Nanobody mutations against a Fibrobacter cold shock domain

The target was a cold shock domain-containing protein from Fibrobacter sp.

Target sequence: MPSGRVRFFNDIIGSGFIESECEPGVIRFSYRDISKTGYRIVNEGQRVAFKLLRTERGPVAVEIIPEADQQ

Starting nanobody, numbered sequentially along the chain: QVQLQESGGGLVQAGGSLRLSCAASGRLSSFHLVGWYRQAPGKERELVATIDYRGKTFYADSVRGRFTIARDNAKNTVYLQMNSLNPEDTAVYYCNAETVNRRTGEEYDYWGQGTQVTVSS

Here is the predicted structure of the unmutated complex.
């Protein structure tokens, strides 16, 4: 399961970008794809696990699981 | 419905500069995040730069220090100034504008048709 860090997130916009440990560049995500498991809040710099979907408009992250700071 | 139209692409020598423009048919100030993406042949579309409604910018690491995004709400236009171009910057560049209502989950996401940028060695 890919992991990365949130490089950009604006809570009013509800979208952001994750820097993946598995590939160069950043991966787009919507807050709607943050999992209900654990914390439902992500902050810039926070580590997350996610599922990578490849779409016609580039990769997106779904099923995002924040890795709480207790890690 | 919002229409986005890119312009300013073309052929440029390595080391050169180019300025892209994206004109919106609706009010650009109504979008919380606007930006530029690019897609080279055989590759996935990737983020280049974004600017939010407050003026906060974010750049892909590959373009940091070389590209500058700016928004002119009075002209309903977003710009991408591209300096120190190299052949790896060759791609179709797409303008994107989005807004999201977090309370309802509604997302509005508009894309232009793209403009080709070709950097020759």
């Amino acid at each position: 399961m890919p992991s990365g860090r949130v490089r950009f997130f604006n809570d009013i916009i509800g979208s952001g970008f994750i820097e993946s440990e598995c590939e160069p560049g950043v991966i787009r995500f919507s807050y709607r794809d943050i999992s209900k498991t654990g914390y439902r809040i992500v902050n810039e710099g926070q580590r997350v696990a996610f599922k990578l979907l490849r779409t016609e408009r580039g990769p997106v992250a779904v099923e995002i699981i924040p890795e709480a700071d207790q890690q | 419905q919002v229409q986005l139209q890119e312009s300013g692409g073309g052929l440029v020598q390595a080391g050169g500069s180019l300025r892209l423009s994206c004109a919106a048919s609706g009010r650009l100030s109504s979008f919380h995040l606007v930006g530029w993406y690019r897609q080279a042949p055989g590759k996935e579309r990737e983020l280049v730069a974004t600017i939010d409604y407050r003026g906060k910018t974010f750049y892909a690491d590959s373009v940091r220090g070389r590209f500058t995004i700016a928004r002119d709400n009075a002209k309903n236009t977003v710009y991408l100034q591209m300096n120190s171009l190299n052949p790896e910057d060759t791609a179709v560049y797409y303008c994107n504008a989005e807004t999201v209502n977090r309370r309802t989950g509604e997302e509005y996401d508009y894309w232009g048709q793209g403009t080709q940028v070709t950097v020759s060695s």

All structures and changes in binding described here were predicted by computation, and none was measured.

The first candidate carried E98Q, in the nanobody's CDR3. Glu98 had formed a hydrogen bond with the target's Ser15 and a salt bridge with its Arg28. The mutation was predicted to strengthen binding, and this candidate became the template, the design on which further mutations were made. Gln98 hydrogen-bonded to Arg28 and lay against the target's Ile13. A neutral amide may have suited that greasy neighbor better than a charge did, while still offering Arg28 a partner.

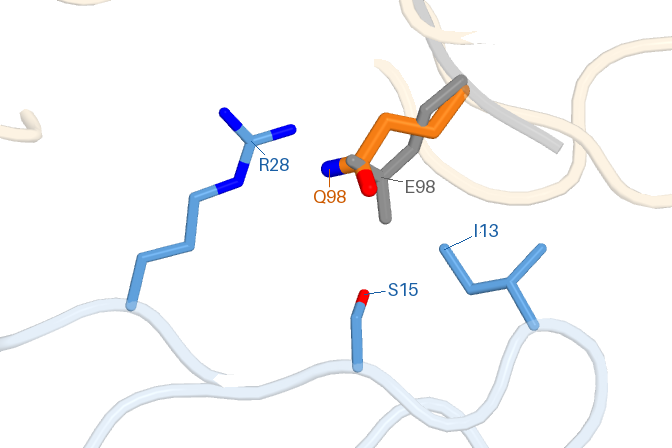
E98Q near the target's Ile13, Ser15 and Arg28, with the old side chain gray, the new one orange and target residues blue. Only one of the repeated predictions is pictured each time, with dashes for its possible hydrogen bonds; a bond that most other predictions lack is treated as absent in the text.

Next came D52F in CDR2, where Asp52 had rested against the target's Phe8. This candidate ranked worse than the template. Phe52 touched the target's Ile13 instead, and the nanobody's His32, Leu33 and Tyr37 lost contacts with the target's Asn10, Phe8 and Phe17, respectively. The bulky ring probably disturbed the fit around it.

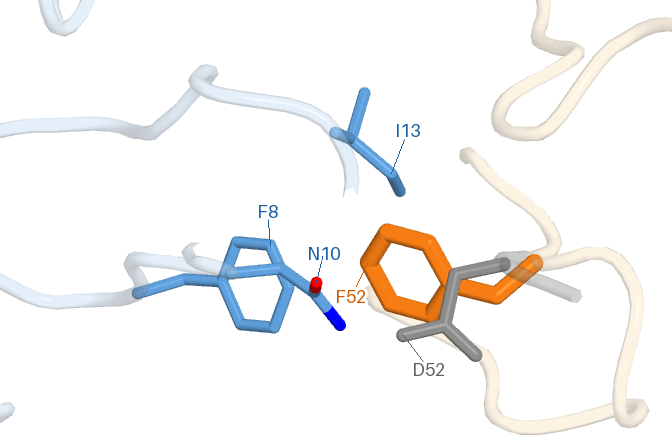
D52F with the target's Phe8, Asn10 and Ile13.

T50D, also in CDR2, replaced a threonine that sat against the target's Phe17. The result was a far poorer predicted binder. The complex could not be modelled reliably, so there were no new contacts to read. A plausible explanation was the cost of burying a carboxylate, stripped of its water, against an aromatic ring.

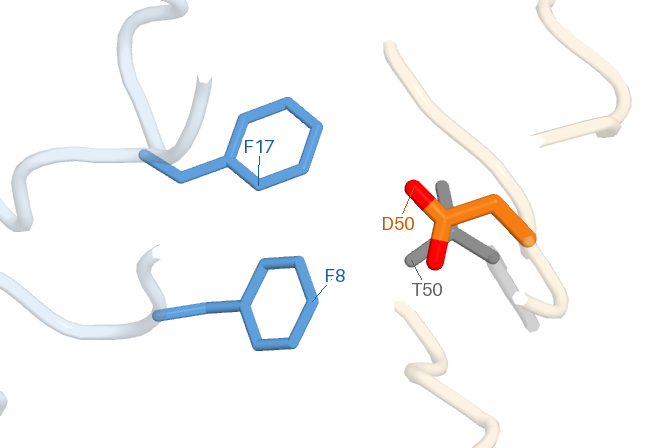
T50D with the target's Phe8 and Phe17.

In CDR1, L33N changed a leucine that touched both Phe8 and Ile13 of the target. By the score, this candidate was inferior. Asn33 kept the contact with Ile13 but lost Phe8, suggesting that a shorter, polar side chain could not span these hydrophobic residues as leucine had.

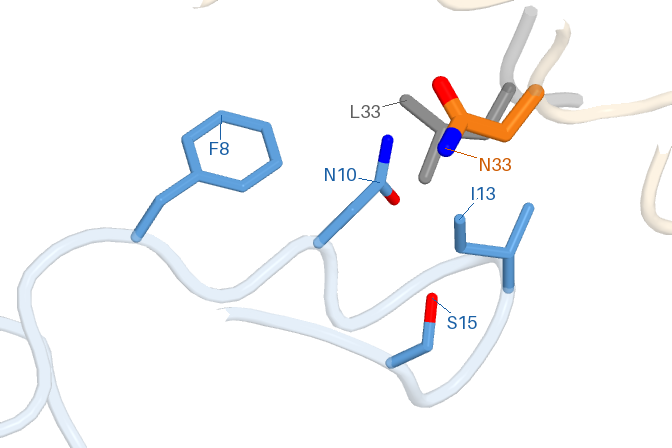
L33N with the target's Phe8, Asn10, Ile13 and Ser15.

E107Y took away a CDR3 glutamate that lay along the target's helical Arg32 and formed a salt bridge with it. Predicted binding was essentially unchanged, and the template stayed as it was. Tyr107 still leaned on Arg32 and added a hydrogen bond to the target's Arg28, while the nanobody's Phe58 and Gly105 each lost an interaction. Gains and losses may simply have cancelled.

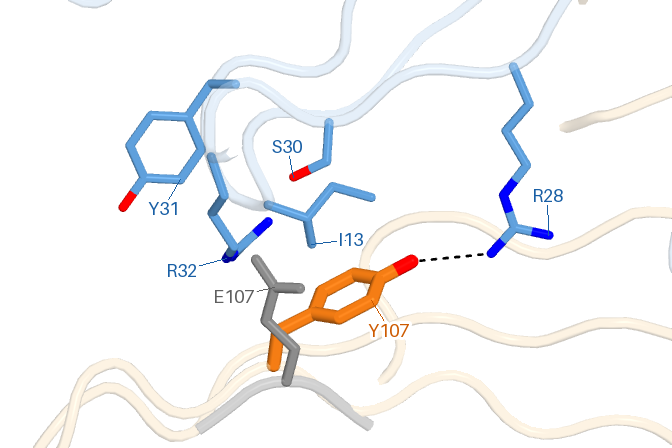
E107Y with the target's Arg28, Ser30, Tyr31 and Arg32.

F58K altered a CDR2 phenylalanine that nestled among the target's Arg7, Phe8, Phe17 and Val26. This candidate ranked far worse, and its position on the target was too uncertain to interpret. Lysine would have brought a positive charge onto a largely hydrophobic patch, right beside Arg7, and either mismatch could have been responsible.

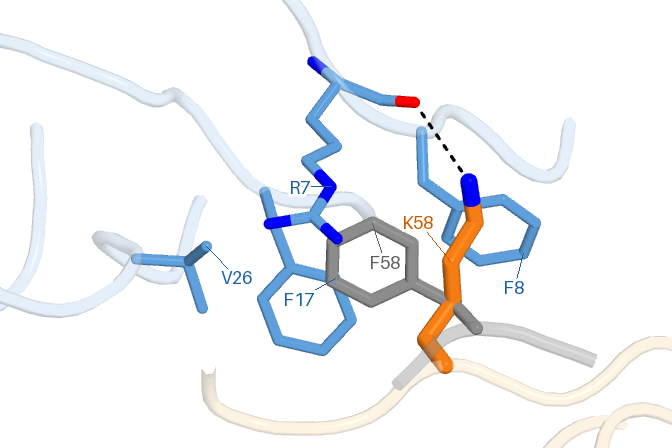
F58K with the target's Arg7, Phe8, Phe17 and Val26.

The next mutation, V34A, trimmed a CDR1 valine that had no lasting contact with the target. It gave a better predicted binder, which became the template. Ala34 did not engage the target either, but the nanobody's Thr50 now reached the target's Phe8, and its Asp52 hydrogen-bonded to Asn10. Meanwhile, Phe58 slipped off the target's Phe17, and Gly105 lost its backbone hydrogen bond to Arg32. The benefit was presumably indirect, perhaps a resettling of the neighboring loops.

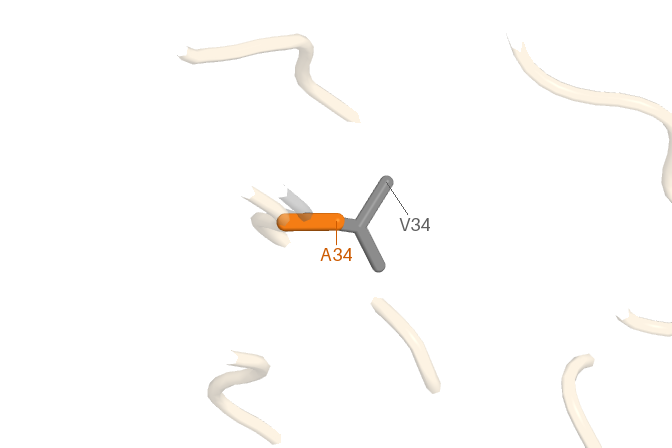
V34A, with no target residue close enough to be drawn.

Q98N shortened the glutamine introduced earlier, which in this template touched the target's Ile13 and hydrogen-bonded to its Ser15. The change was predicted to weaken binding. Asn98 stayed against Ile13 but bonded to Arg28 instead, and the link from the nanobody's Asp52 to the target's Asn10 disappeared. Since both side chains end in an amide, the longer reach of glutamine seemed to matter.

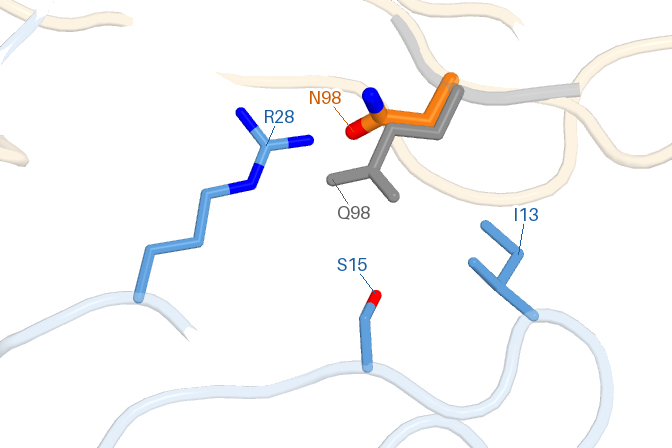
Q98N with the target's Ile13, Ser15 and Arg28.

With F58N, attention returned to the CDR2 phenylalanine, now in contact with the target's Arg7, Phe8 and Val26. The candidate was far inferior by the score. Asn58 made only a hydrogen bond to Arg7, and the nanobody's Thr50 came away from Phe8. The nanobody's Tyr59 and Asp61 also gained polar links to Arg7, but these apparently could not replace the hydrophobic contact. As with lysine, a polar end group seemed ill suited to this patch.

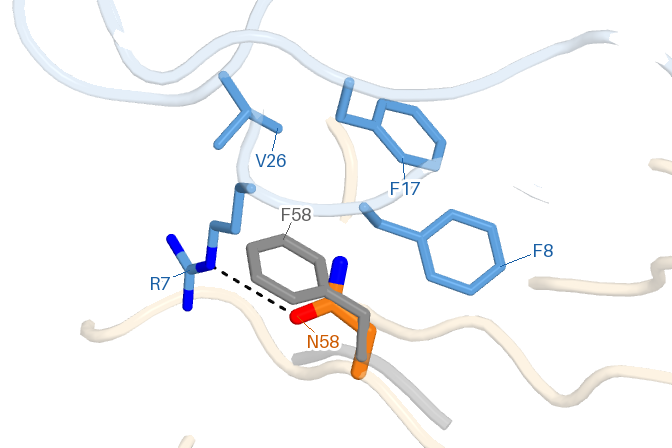
F58N with the target's Arg7, Phe8, Phe17 and Val26.

Y53N replaced a CDR2 tyrosine that had lain against Ile12 in a loop of the target. This candidate ranked better and took over as the template. Asn53 hydrogen-bonded to the target's Asn10, and the nanobody's Lys56 gained a hydrogen bond to the backbone of Phe9, although His32 lost its backbone bond to Asn10. A small amide may have let CDR2 settle against this polar edge more comfortably than a large ring had.

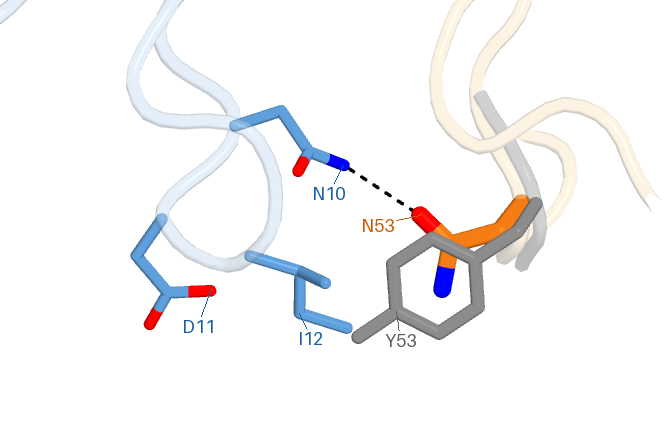
Y53N with the target's Asn10, Asp11 and Ile12.

The following candidate combined F31I, F58L and V100G. In CDR1, Phe31 had no persistent target contact, while Phe58 touched the target's Arg7, Phe8 and Val26, and Val100 in CDR3 only grazed its Ile13. The combination was superior by the score and became the template.

Ile31 stayed clear of the target, Leu58 kept the old contacts and added Phe17, and Gly100 just brushed Ile12 and Ile13. The nanobody's Arg102 gained a salt bridge to the target's Asp11, as the nanobody's Arg54 lost one, and also formed a backbone-to-backbone hydrogen bond with Ile12. Glycine may have freed CDR3 to adjust, and leucine preserved the hydrophobic character of position 58, but no single mutation could be given the credit.

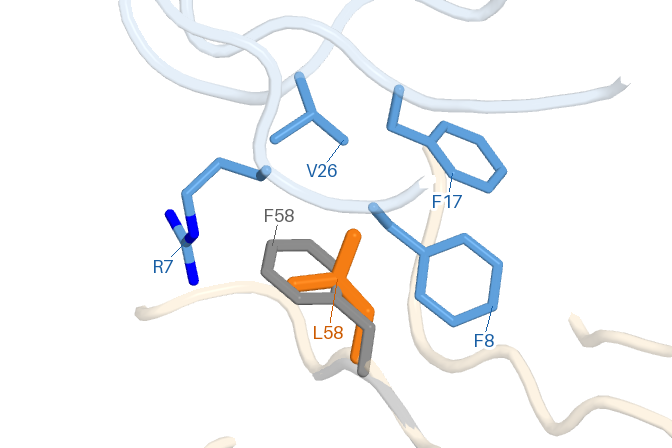
F58L with the target's Arg7, Phe8, Phe17 and Val26.

L33M, Q98L and G100Y were then made together. Leu33 had touched the target's Phe8 and Ile13, Gln98 had met Ile13 and hydrogen-bonded to Ser15, and Gly100 had skimmed Ile12 and Ile13. This set produced a poorer predicted binder. Met33 reached Phe8, Ser15 and Phe17, Leu98 lay against Ile13 and Arg28 without a hydrogen bond, and Tyr100 hardly met Ile13. The nanobody's Arg102 lost its new links to Asp11 and Ile12. Either that or the missing amide at position 98 might have been the cost, though the mutations were not tested separately.

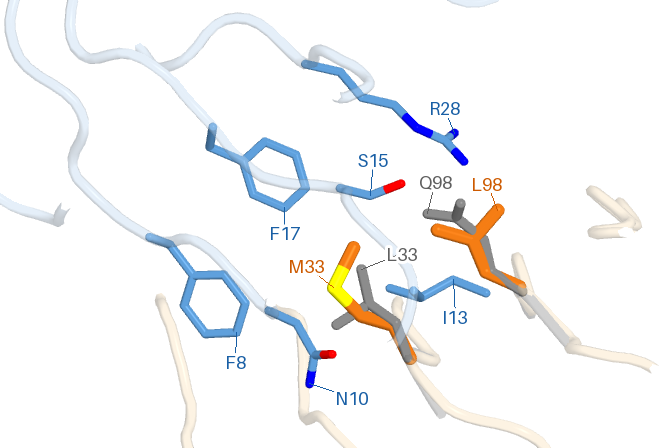
L33M and Q98L with the target's Phe8, Ile13, Ser15, Phe17 and Arg28.

Another candidate brought together Y59F, R102P and D109P. Tyr59 in CDR2 had been only marginally in touch with the target's Arg7. Arg102 had contacted the target's Tyr31 and Tyr39, paired with its Asp11, and hydrogen-bonded to the backbone at Ile12 and Arg40. Asp109, also in CDR3, had formed a salt bridge with the target's Arg28. Together, the mutations were predicted to weaken binding greatly.

Phe59 and Pro109 made no sustained contact, and Pro102 only touched Ile13 and bonded through its backbone to Tyr31. Proline has neither a charge nor a backbone NH, and it restricts a loop's shape, so the prolines were plausible causes, although their effects could not be separated from that of Y59F.

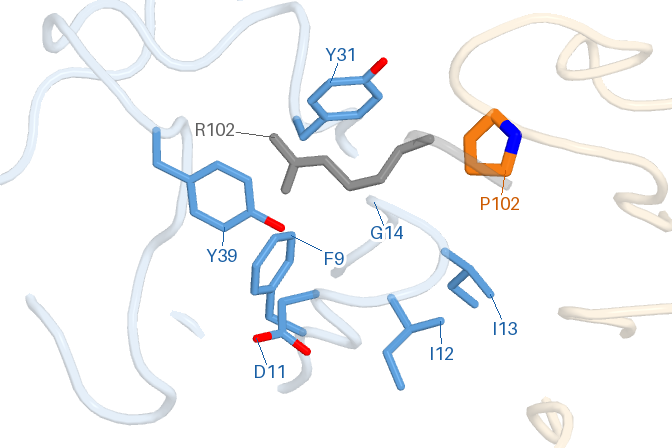
R102P with the target's Asp11, Ile12, Ile13, Tyr31 and Tyr39.

R102W changed that same arginine alone, with its ties to the target's Asp11, Ile12, Tyr31, Tyr39 and Arg40. It ranked worse than the template. Trp102 kept the backbone bond with Ile12, hydrogen-bonded to the backbone of Asp11, and spread over Ile12, Ile13, Gly14 and Tyr31. However, it offered no salt bridge and no link to Tyr39 or Arg40. Arginine's charge and reach seemed more valuable here than a broad aromatic surface.

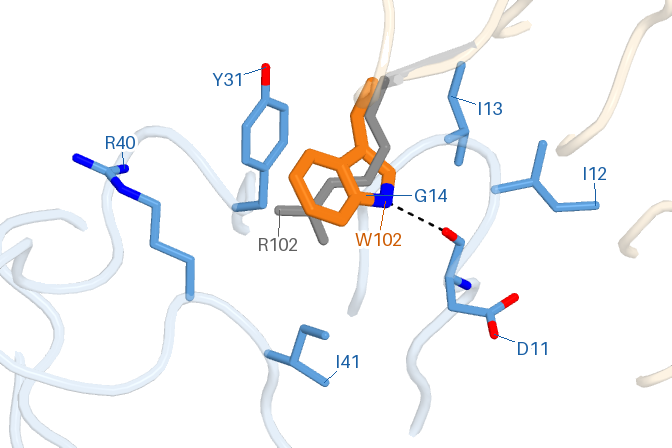
R102W with the target's Asp11, Ile12, Ile13, Gly14, Tyr31 and Arg40.

K56V removed a CDR2 lysine that lay against the target's Phe8, hydrogen-bonded to the backbone of Phe9 and formed a salt bridge with the target's Glu44. The candidate ranked about level with the template and was not carried forward. Val56 retained only the Phe8 contact. Perhaps the lysine's polar links added little, or a new salt bridge from the nanobody's Arg103 to the target's Asp11 offset their loss.

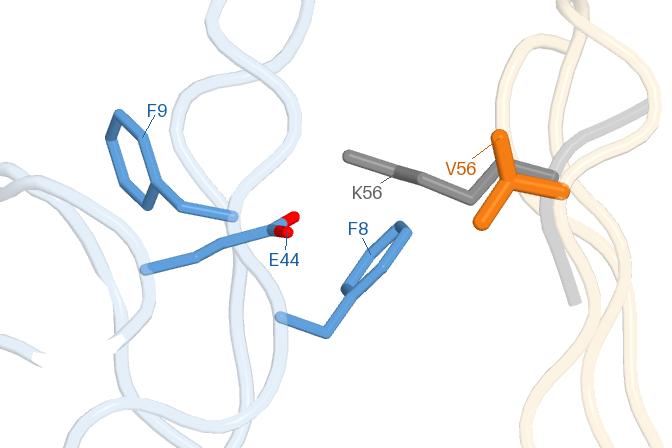
K56V with the target's Phe8, Phe9 and Glu44.

D109M replaced the CDR3 aspartate that paired with the target's Arg28. It made no appreciable difference to predicted binding, so the template was retained. Met109 only brushed Arg28, while the nanobody's Tyr37 shifted from the target's Phe17 to Arg28, and Gly105 regained its backbone bond to Arg32. This salt bridge therefore appeared dispensable.

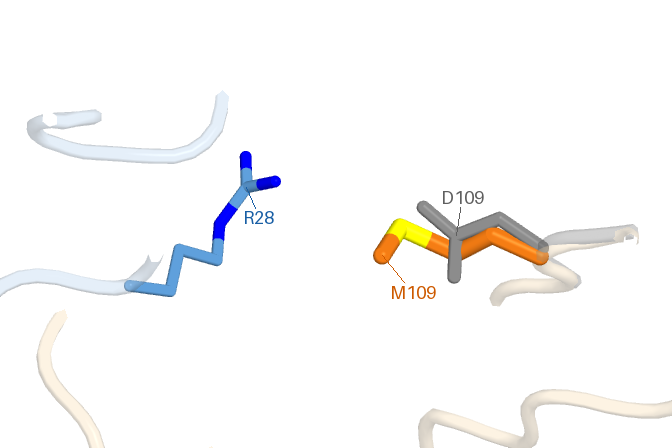
D109M with the target's Arg28.

The best design overall carried F31I, V34A, Y53N, F58L, E98Q and V100G. It ranked far better than the starting nanobody, and its interface was predicted with confidence.

Final sequence: QVQLQESGGGLVQAGGSLRLSCAASGRLSSIHLAGWYRQAPGKERELVATIDNRGKTLYADSVRGRFTIARDNAKNTVYLQMNSLNPEDTAVYYCNAQTGNRRTGEEYDYWGQGTQVTVSS

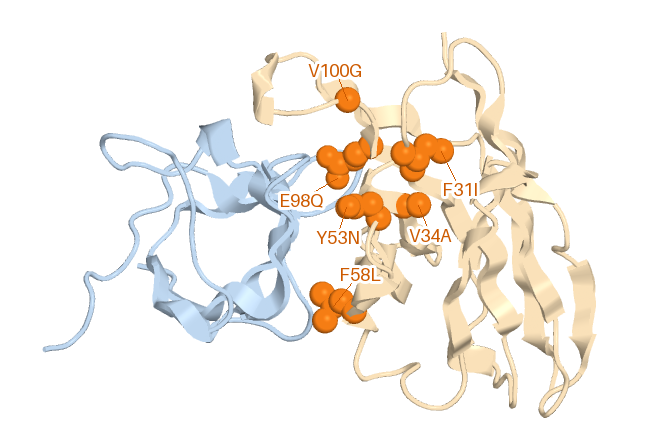
The whole final complex, with the target pale blue, the nanobody pale orange and side chains that differ from the start shown as orange spheres.

Above all, the predictions favored covering the target's Phe8, Phe17 and Val26 with hydrophobic surface. The nanobody did this with Leu33, Thr50 and leucine or phenylalanine at position 58, supported by framework Tyr37 and Leu47. Around that patch, the predictions favored well-sized polar residues: Asp52 and Asn53 facing the target's Asn10, Gln98 beside Ile13 and Ser15, and Arg102 reaching Asp11 and the backbone of Ile12 and Arg40. Alanine was preferred to valine at position 34, and glycine at 100 belonged to a favorable combination. The salt bridges from the nanobody's positions 56, 107 and 109 could each be given up with little predicted effect.

The changes to avoid, on these predictions, were aspartate at 50, lysine or asparagine at 58, asparagine at 33 or 98, and bulky aromatics at 52 or 102. Prolines in CDR3 also warranted caution, although they were tried only in combination.